# Exploring a minibinder's interface with a glycine cleavage H protein

The target is a probable glycine cleavage system H protein from Sulfolobaceae: MAEVYGFKFPEDLLYDAEKHVWAKLENGNVITLGITDLGQYMIGRIFAVEPKEIGAKINSRTPVFTLESAKWVGKFRFPVEGEVIDVNKELIDHPEKINEDPYNAWIVKIKVEKIPQNFKPFSEVKSYFEKEGERIAKR

The starting design is a 64-residue minibinder: MPFSFDKVYRKFKKNTGLSVDKFVESEEFKKLVSGNPYFSLEEKKEKFKKYLNGEVDHVKLEPI

Predicted structure:
């Protein structure tokens, strides 16, 4: 478990750093997606999560999920082609679990045609998170 | 659970057939943004128009 300005980053996950999304590679070309510790801090307390439904076909223009807090509203899309195969229904009634336990509060699982290249090992994106953490600390 | 902007907009569009420009003038929209003190109503309208039109993927409701 790496730490950057007190924010935790499991070293066995991949990261889309600019979107503050972690990805876990599963068997069968499946990726599991969630929000990083730093990401949940920046977004604030999340009161709404809306994942795409199971069975939905997705491409690079398809939002896979949306998040909403008092200070942030956004949709997330990724350079993937595939299908949503699972959603974490617990987050519908308890979206704040993303804030409380971000690396266990997975949002969606997607079966992808190929592993997307936007998700990188922590070592390749560590400097981005260090810069973000420093900016927050100076505030 | 609070109201979601995307859900409220989808319901508004389904019920009225009206555009994003009409939604941001609606009482539904004004109610959703009324608790945010950081931006004027007009600034919030512009931010959400861009988001709901797909010009941007997110809206920040606090200065960073």

The site centers on the target's K71 to K75 stretch, which forms backbone hydrogen bonds with binder residues D57, V59 and L61. The binder's F48 and Y51 rest against target V73, while its N-terminal region meets target F47, E50 and E68.

All structures and binding outcomes here are computed predictions, with no experimental measurements behind them. Each step makes one change to the best design so far, and only predicted improvements are carried forward.

## Step 1: H58->I

Q: Is the H58->I variant predicted to bind the target more strongly?

A: No, it appears comparable to the starting design. Histidine on the binder's strand lies against target W72, and isoleucine does the same. This contact does not seem to need the histidine ring or its polar nitrogens.

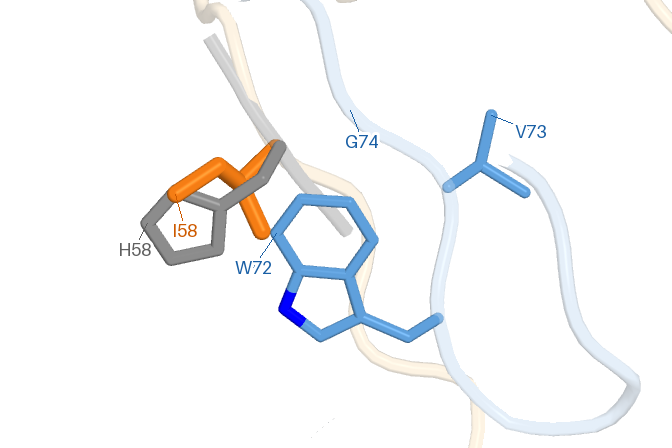
H58->I beside target W72, V73 and G74, with the old side chain in gray, the new one in orange and target residues in blue. Throughout, dashed lines are the polar contacts of just the one model drawn; some don't hold up in repeat predictions, and the text doesn't count them.

## Step 2: P2->Q

Q: Is predicted binding impaired by P2->Q?

A: No, it's preserved. Proline in the binder's opening loop rests on target F47, whereas glutamine only grazes it. Proline often pairs well with aromatic rings, but this particular contact appears to contribute little.

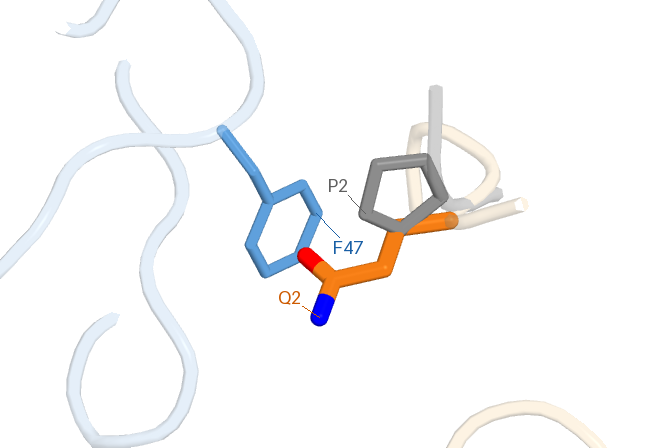
P2->Q shown with target F47.

## Step 3: H58->M

Q: What's the computed effect of H58->M on binding?

A: Neutral. Flexible methionine takes over histidine's contact with target W72. Since a ring, a branched chain and an unbranched chain all fare alike, this binder position seems undemanding about shape.

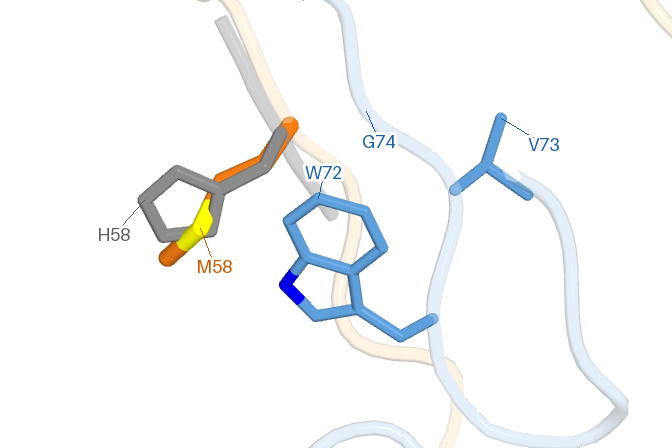
H58->M shown with target W72, V73 and G74.

## Step 4: Y51->E

Q: Does Y51->E weaken or strengthen the binder's predicted grip?

A: Weakens it greatly. Tyrosine on the binder's fourth helix lies across target V73, G74 and K75 and makes a backbone hydrogen bond with K75. With glutamate, the binder cannot be placed reliably on the target, so there are no new contacts to compare. A smaller, charged side chain is probably a poor substitute for a broad ring covering this strand.

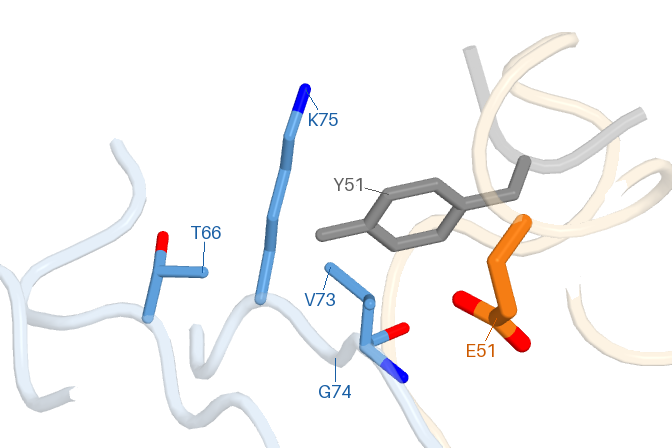
Y51->E shown with target T66, V73, G74 and K75.

## Step 5: M1->R

Q: Which tag fits the predicted binding of M1->R: better, worse or tie?

A: Better. Methionine at the binder's N terminus hardly reaches target F47. Arginine hydrogen bonds to that residue's backbone and settles against target F47 and P95. The gain plausibly comes from combining a long stem that can pack with a tip that donates hydrogen bonds. R1 is carried forward.

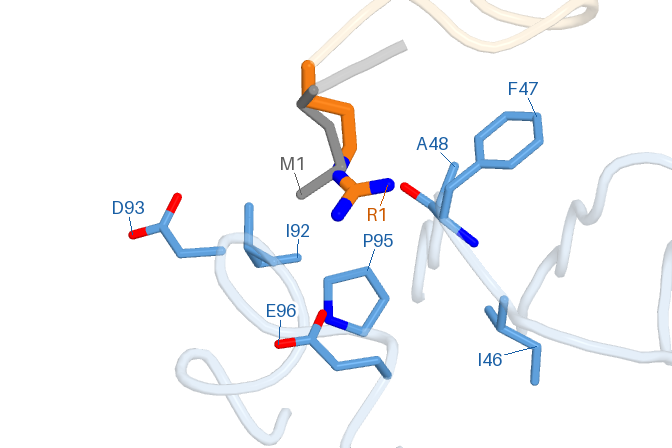
M1->R with nearby target residues, including F47, D93 and P95.

## Step 6: I64->Y

Q: Is the I64->Y variant predicted to bind more strongly?

A: No, it appears comparable. The binder's terminal isoleucine leans on target R139, while tyrosine makes only glancing contact. Binder R1 also loses its packing against target P95. Neither contact seems decisive, and I64 stays.

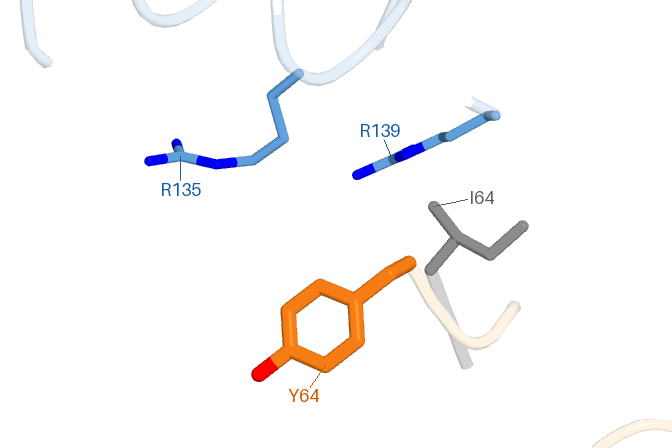
I64->Y shown with target R135 and R139.

## Step 7: K60->I

Q: Is modelled binding impaired by K60->I?

A: Not at all; it's enhanced. Lysine and isoleucine both merely brush target K71 and W72, so direct contacts do not explain the gain. Elsewhere, binder I64 now meets target M42. Isoleucine may steady the binder's strand, as beta-branched residues often do, and removing a positive charge near target K71 may also help. I60 joins R1 in the best design so far.

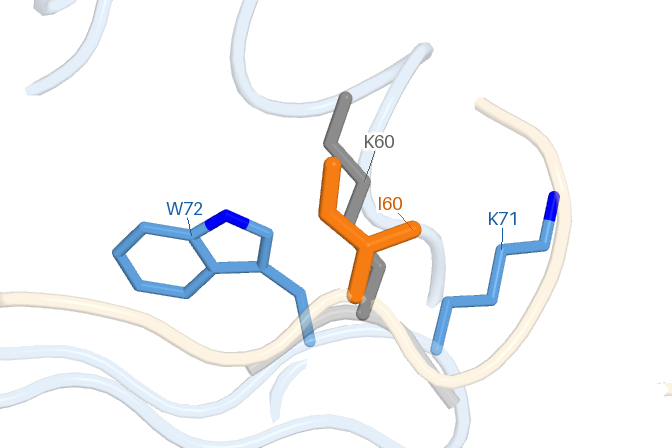
K60->I shown with target K71 and W72.

## Step 8: E62->A

Q: What's the predicted effect of E62->A on binding?

A: Neutral. Glutamate, in the loop after the binder's strand, lies against target K71 and shares a backbone hydrogen bond with it. Alanine keeps the packing but loses the bond, while binder I64 gains a backbone hydrogen bond with target R139. The negative charge looks dispensable, even beside a lysine.

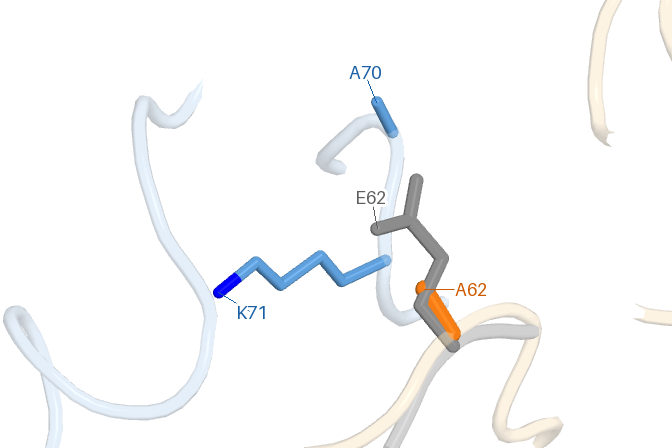
E62->A shown with target A70 and K71.

## Step 9: E62->Y

Q: Is E62->Y expected to weaken or strengthen the binder's grip?

A: Weaken it. Tyrosine retains glutamate's packing and backbone hydrogen bond with target K71, so the contacts leave the decline unexplained. Lost charge is an unlikely cause, given that alanine is tolerated. The bulky ring may instead suit this loop poorly.

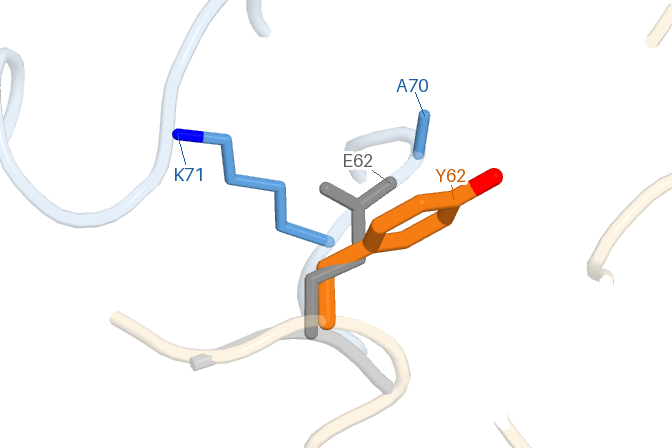
E62->Y shown with target A70 and K71.

## Step 10: D57->A

Q: Is the binding prediction for D57->A better, worse or a tie?

A: Worse. Aspartate, just before the binder's strand, sits against target R77 and forms a salt bridge with it. Alanine gives this up, keeping only the backbone hydrogen bond with target K75. Losing a well-placed negative charge probably costs more than a new salt bridge between binder D6 and target K75 returns.

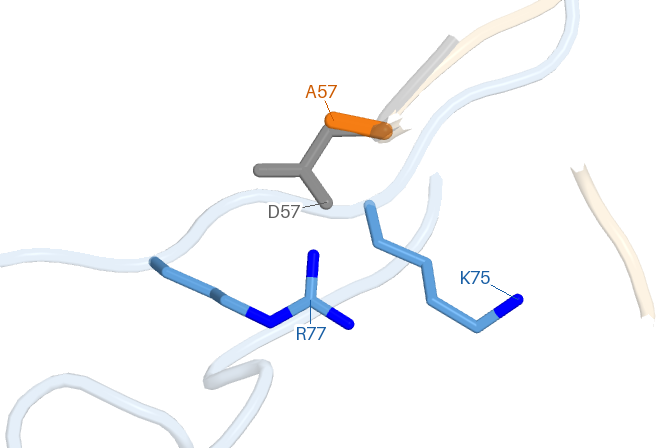
D57->A shown with target K75 and R77.

## Step 11: D57->R

Q: Is the D57->R variant predicted to bind more strongly?

A: No, it appears to bind far more weakly. The backbone bond to target K75 survives, but the salt bridge gives way to a positive charge close to target K19 and R77. Repulsion would explain why this is more damaging than alanine.

Contacts also shift elsewhere. Binder P2 and I64 lose their packing against target F47 and M42, respectively, and binder E62 loses its backbone bond to target K71. Binder D6 pairs with target K75 and binder K7 meets target E50, without rescuing the design.

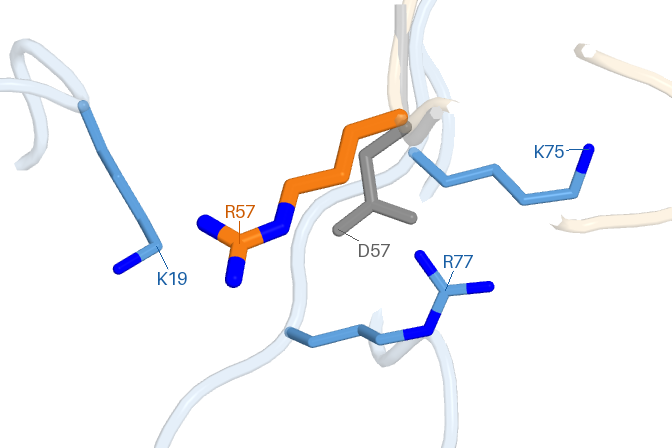
D57->R shown with target K19, K75 and R77.

## Step 12: D57->E

Q: Is computed binding impaired by D57->E?

A: Yes, impaired. Glutamate preserves the salt bridge with target R77 and the backbone bond with target K75. Binder D6 gains a salt bridge to target K75 and binder I64 a backbone bond to target R139, while binder P2 slips off target F47. These shifts offer no clear explanation. Together, the changes at position 57 suggest that aspartate's shorter reach matters along with its charge, and D57 stays.

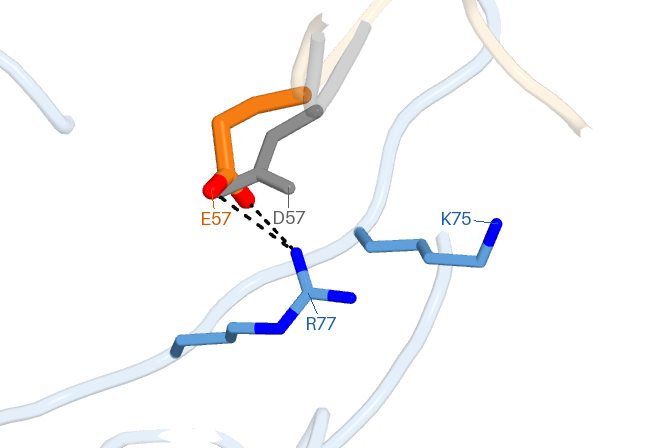
D57->E shown with target K75 and R77.

## Step 13: E62->Q

Q: What's the modelled effect of E62->Q on binding?

A: Neutral. Glutamine keeps glutamate's contacts with target K71, and also nestles against target A70 and hydrogen bonds to its backbone. An added hydrogen bond can bring little when it replaces one to water, which may be the case here.

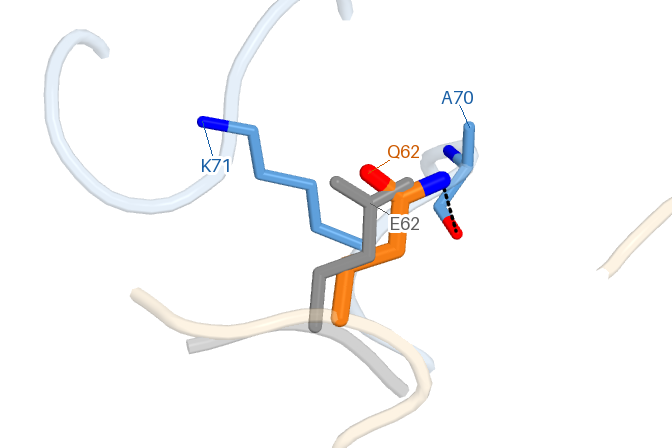
E62->Q shown with target A70 and K71.

## Step 14: L61->V

Q: Does L61->V weaken or strengthen the predicted hold on the target?

A: Weakens it. Just past the binder's strand, leucine and valine each touch target K71 and bond to its backbone, and the variant adds a contact between binder I64 and target I43. The contacts therefore do not account for the loss. Shorter valine may fill the space less snugly, and L61 is retained.

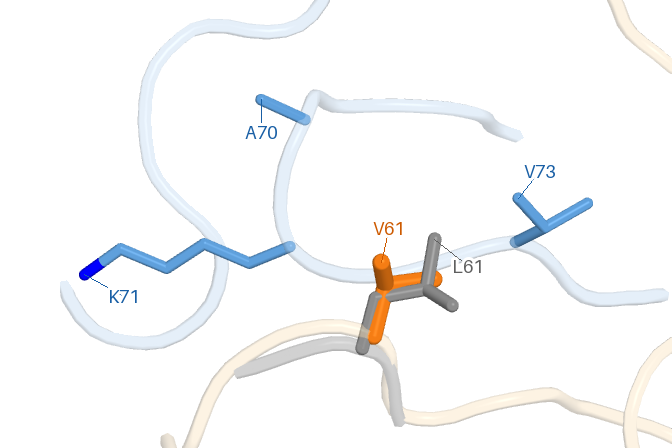
L61->V shown with target A70, K71 and V73.

## Step 15: F3->Y

Q: Which tag suits F3->Y for predicted binding: better, worse or tie?

A: Tie. Phenylalanine in the binder's opening loop only skims target F47, and tyrosine only skims target F47 and E68. The added hydroxyl finds no steady partner on the target, which probably explains the indifference.

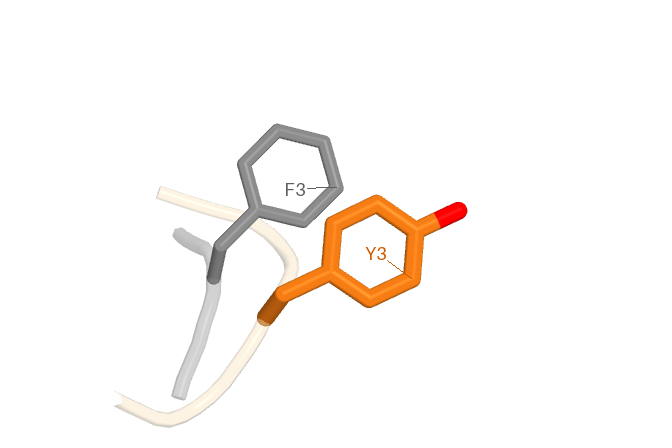
F3->Y, with no target residue near enough to draw.

## Step 16: D6->H

Q: Is the D6->H variant predicted to bind more strongly?

A: Yes, it appears to bind far more strongly. Aspartate on the binder's first helix puts a negative charge close to target E68. Histidine instead fits against target T66 and E68, with side-chain and backbone hydrogen bonds to E68. Farther away, binder I64 gains a backbone bond with target R139, and binder E62 loses its own with target K71.

The likely benefit is that repulsion becomes attraction, although this step cannot separate removing the acid from adding the ring. H6 joins R1 and I60 in the best design so far.

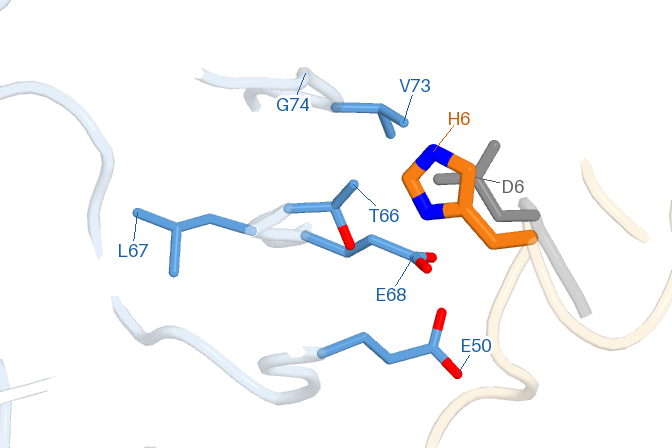
D6->H with nearby target residues, including E50, T66, E68 and V73.

## Step 17: E25->D

Q: Is predicted binding impaired by E25->D?

A: No, it's preserved. Neither acid at this position on the binder's second helix makes lasting contact with the target. The difference in length that seems to matter at binder position 57 has no evident effect away from the interface.

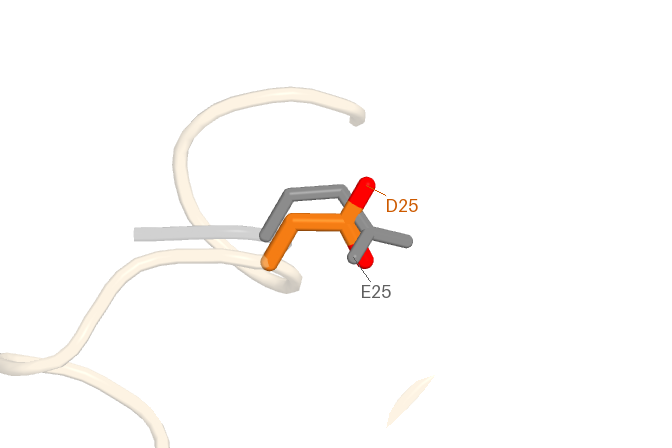
E25->D, with no target residue within drawing range.

## Step 18: G35->H

Q: What's the expected effect of G35->H on binding?

A: Neutral. This binder loop position has no stable target partner as either glycine or histidine. Binder R1 loses its hydrogen bond to the backbone of target F47, suggesting that the design does not depend on that bond alone.

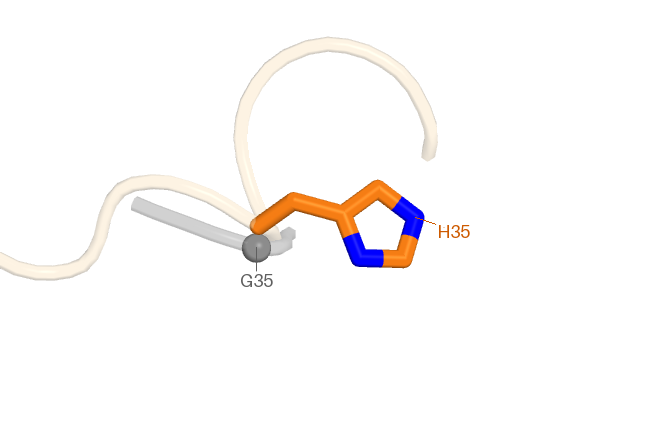
G35->H, with no target residue close enough to show.

## Step 19: F5->I

Q: Does F5->I weaken or strengthen the binder's modelled grip?

A: Neither; the grip is essentially unchanged. Both residues, on the binder's first helix, make a backbone hydrogen bond with target E68, which needs no aromatic ring. Backbone bonds appear between binder Y51 and target K75 and between binder E62 and target K71. Meanwhile, binder H6 loses its backbone bond with target E68, and binder R1 leaves target P95. These shifts may roughly cancel, and F5 stays.

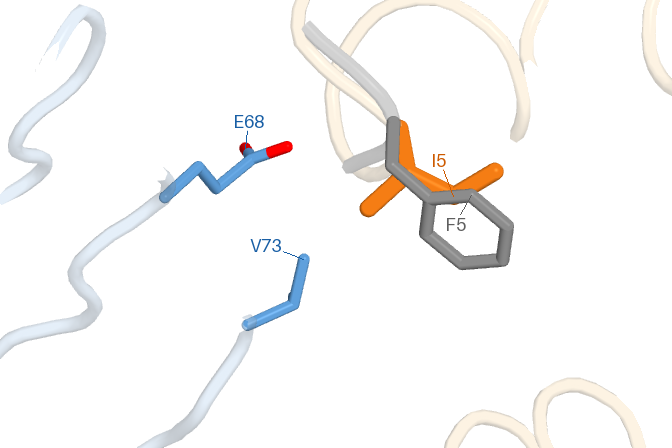
F5->I shown with target E68 and V73.

## The final design: M1->R/D6->H/K60->I

The overall best design comes from step 16. It is predicted to bind far better than the starting design, and its interface is modelled with confidence.

Its sequence is: RPFSFHKVYRKFKKNTGLSVDKFVESEEFKKLVSGNPYFSLEEKKEKFKKYLNGEVDHVILEPI

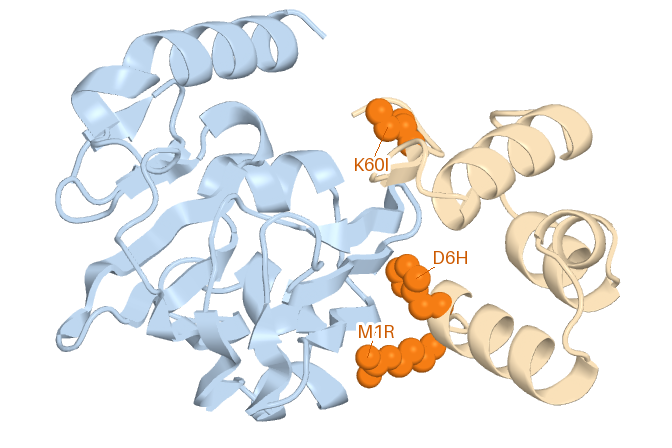
The final complex, with the target in pale blue, the binder in pale orange and the M1->R/D6->H/K60->I side chains as orange spheres.

## What this target wants from a binder

The predictions favor a binder whose D57, V59 and L61 pair along the target's K71 to K75 backbone, supported by well-fitted side chains. These include tyrosine at binder position 51 covering target V73 to K75, a short acid at 57 facing target R77, and leucine at 61 beside target K71. Isoleucine is preferred to lysine at binder position 60, possibly because it supports the strand.

Near the binder's N terminus, the predictions favor histidine at 6, which packs against and hydrogen bonds to target E68, and arginine at 1, which reaches target F47, D93 and P95.

They argue against an acid at binder position 6 or 51, a positive charge at 57, and even alanine or glutamate in place of D57. Valine at binder position 61 and tyrosine at 62 are also disfavored. Binder positions 2, 3, 5, 25, 35, 58 and 64 tolerate the changes tried, as does 62 with alanine or glutamine, but none of these brings a predicted gain.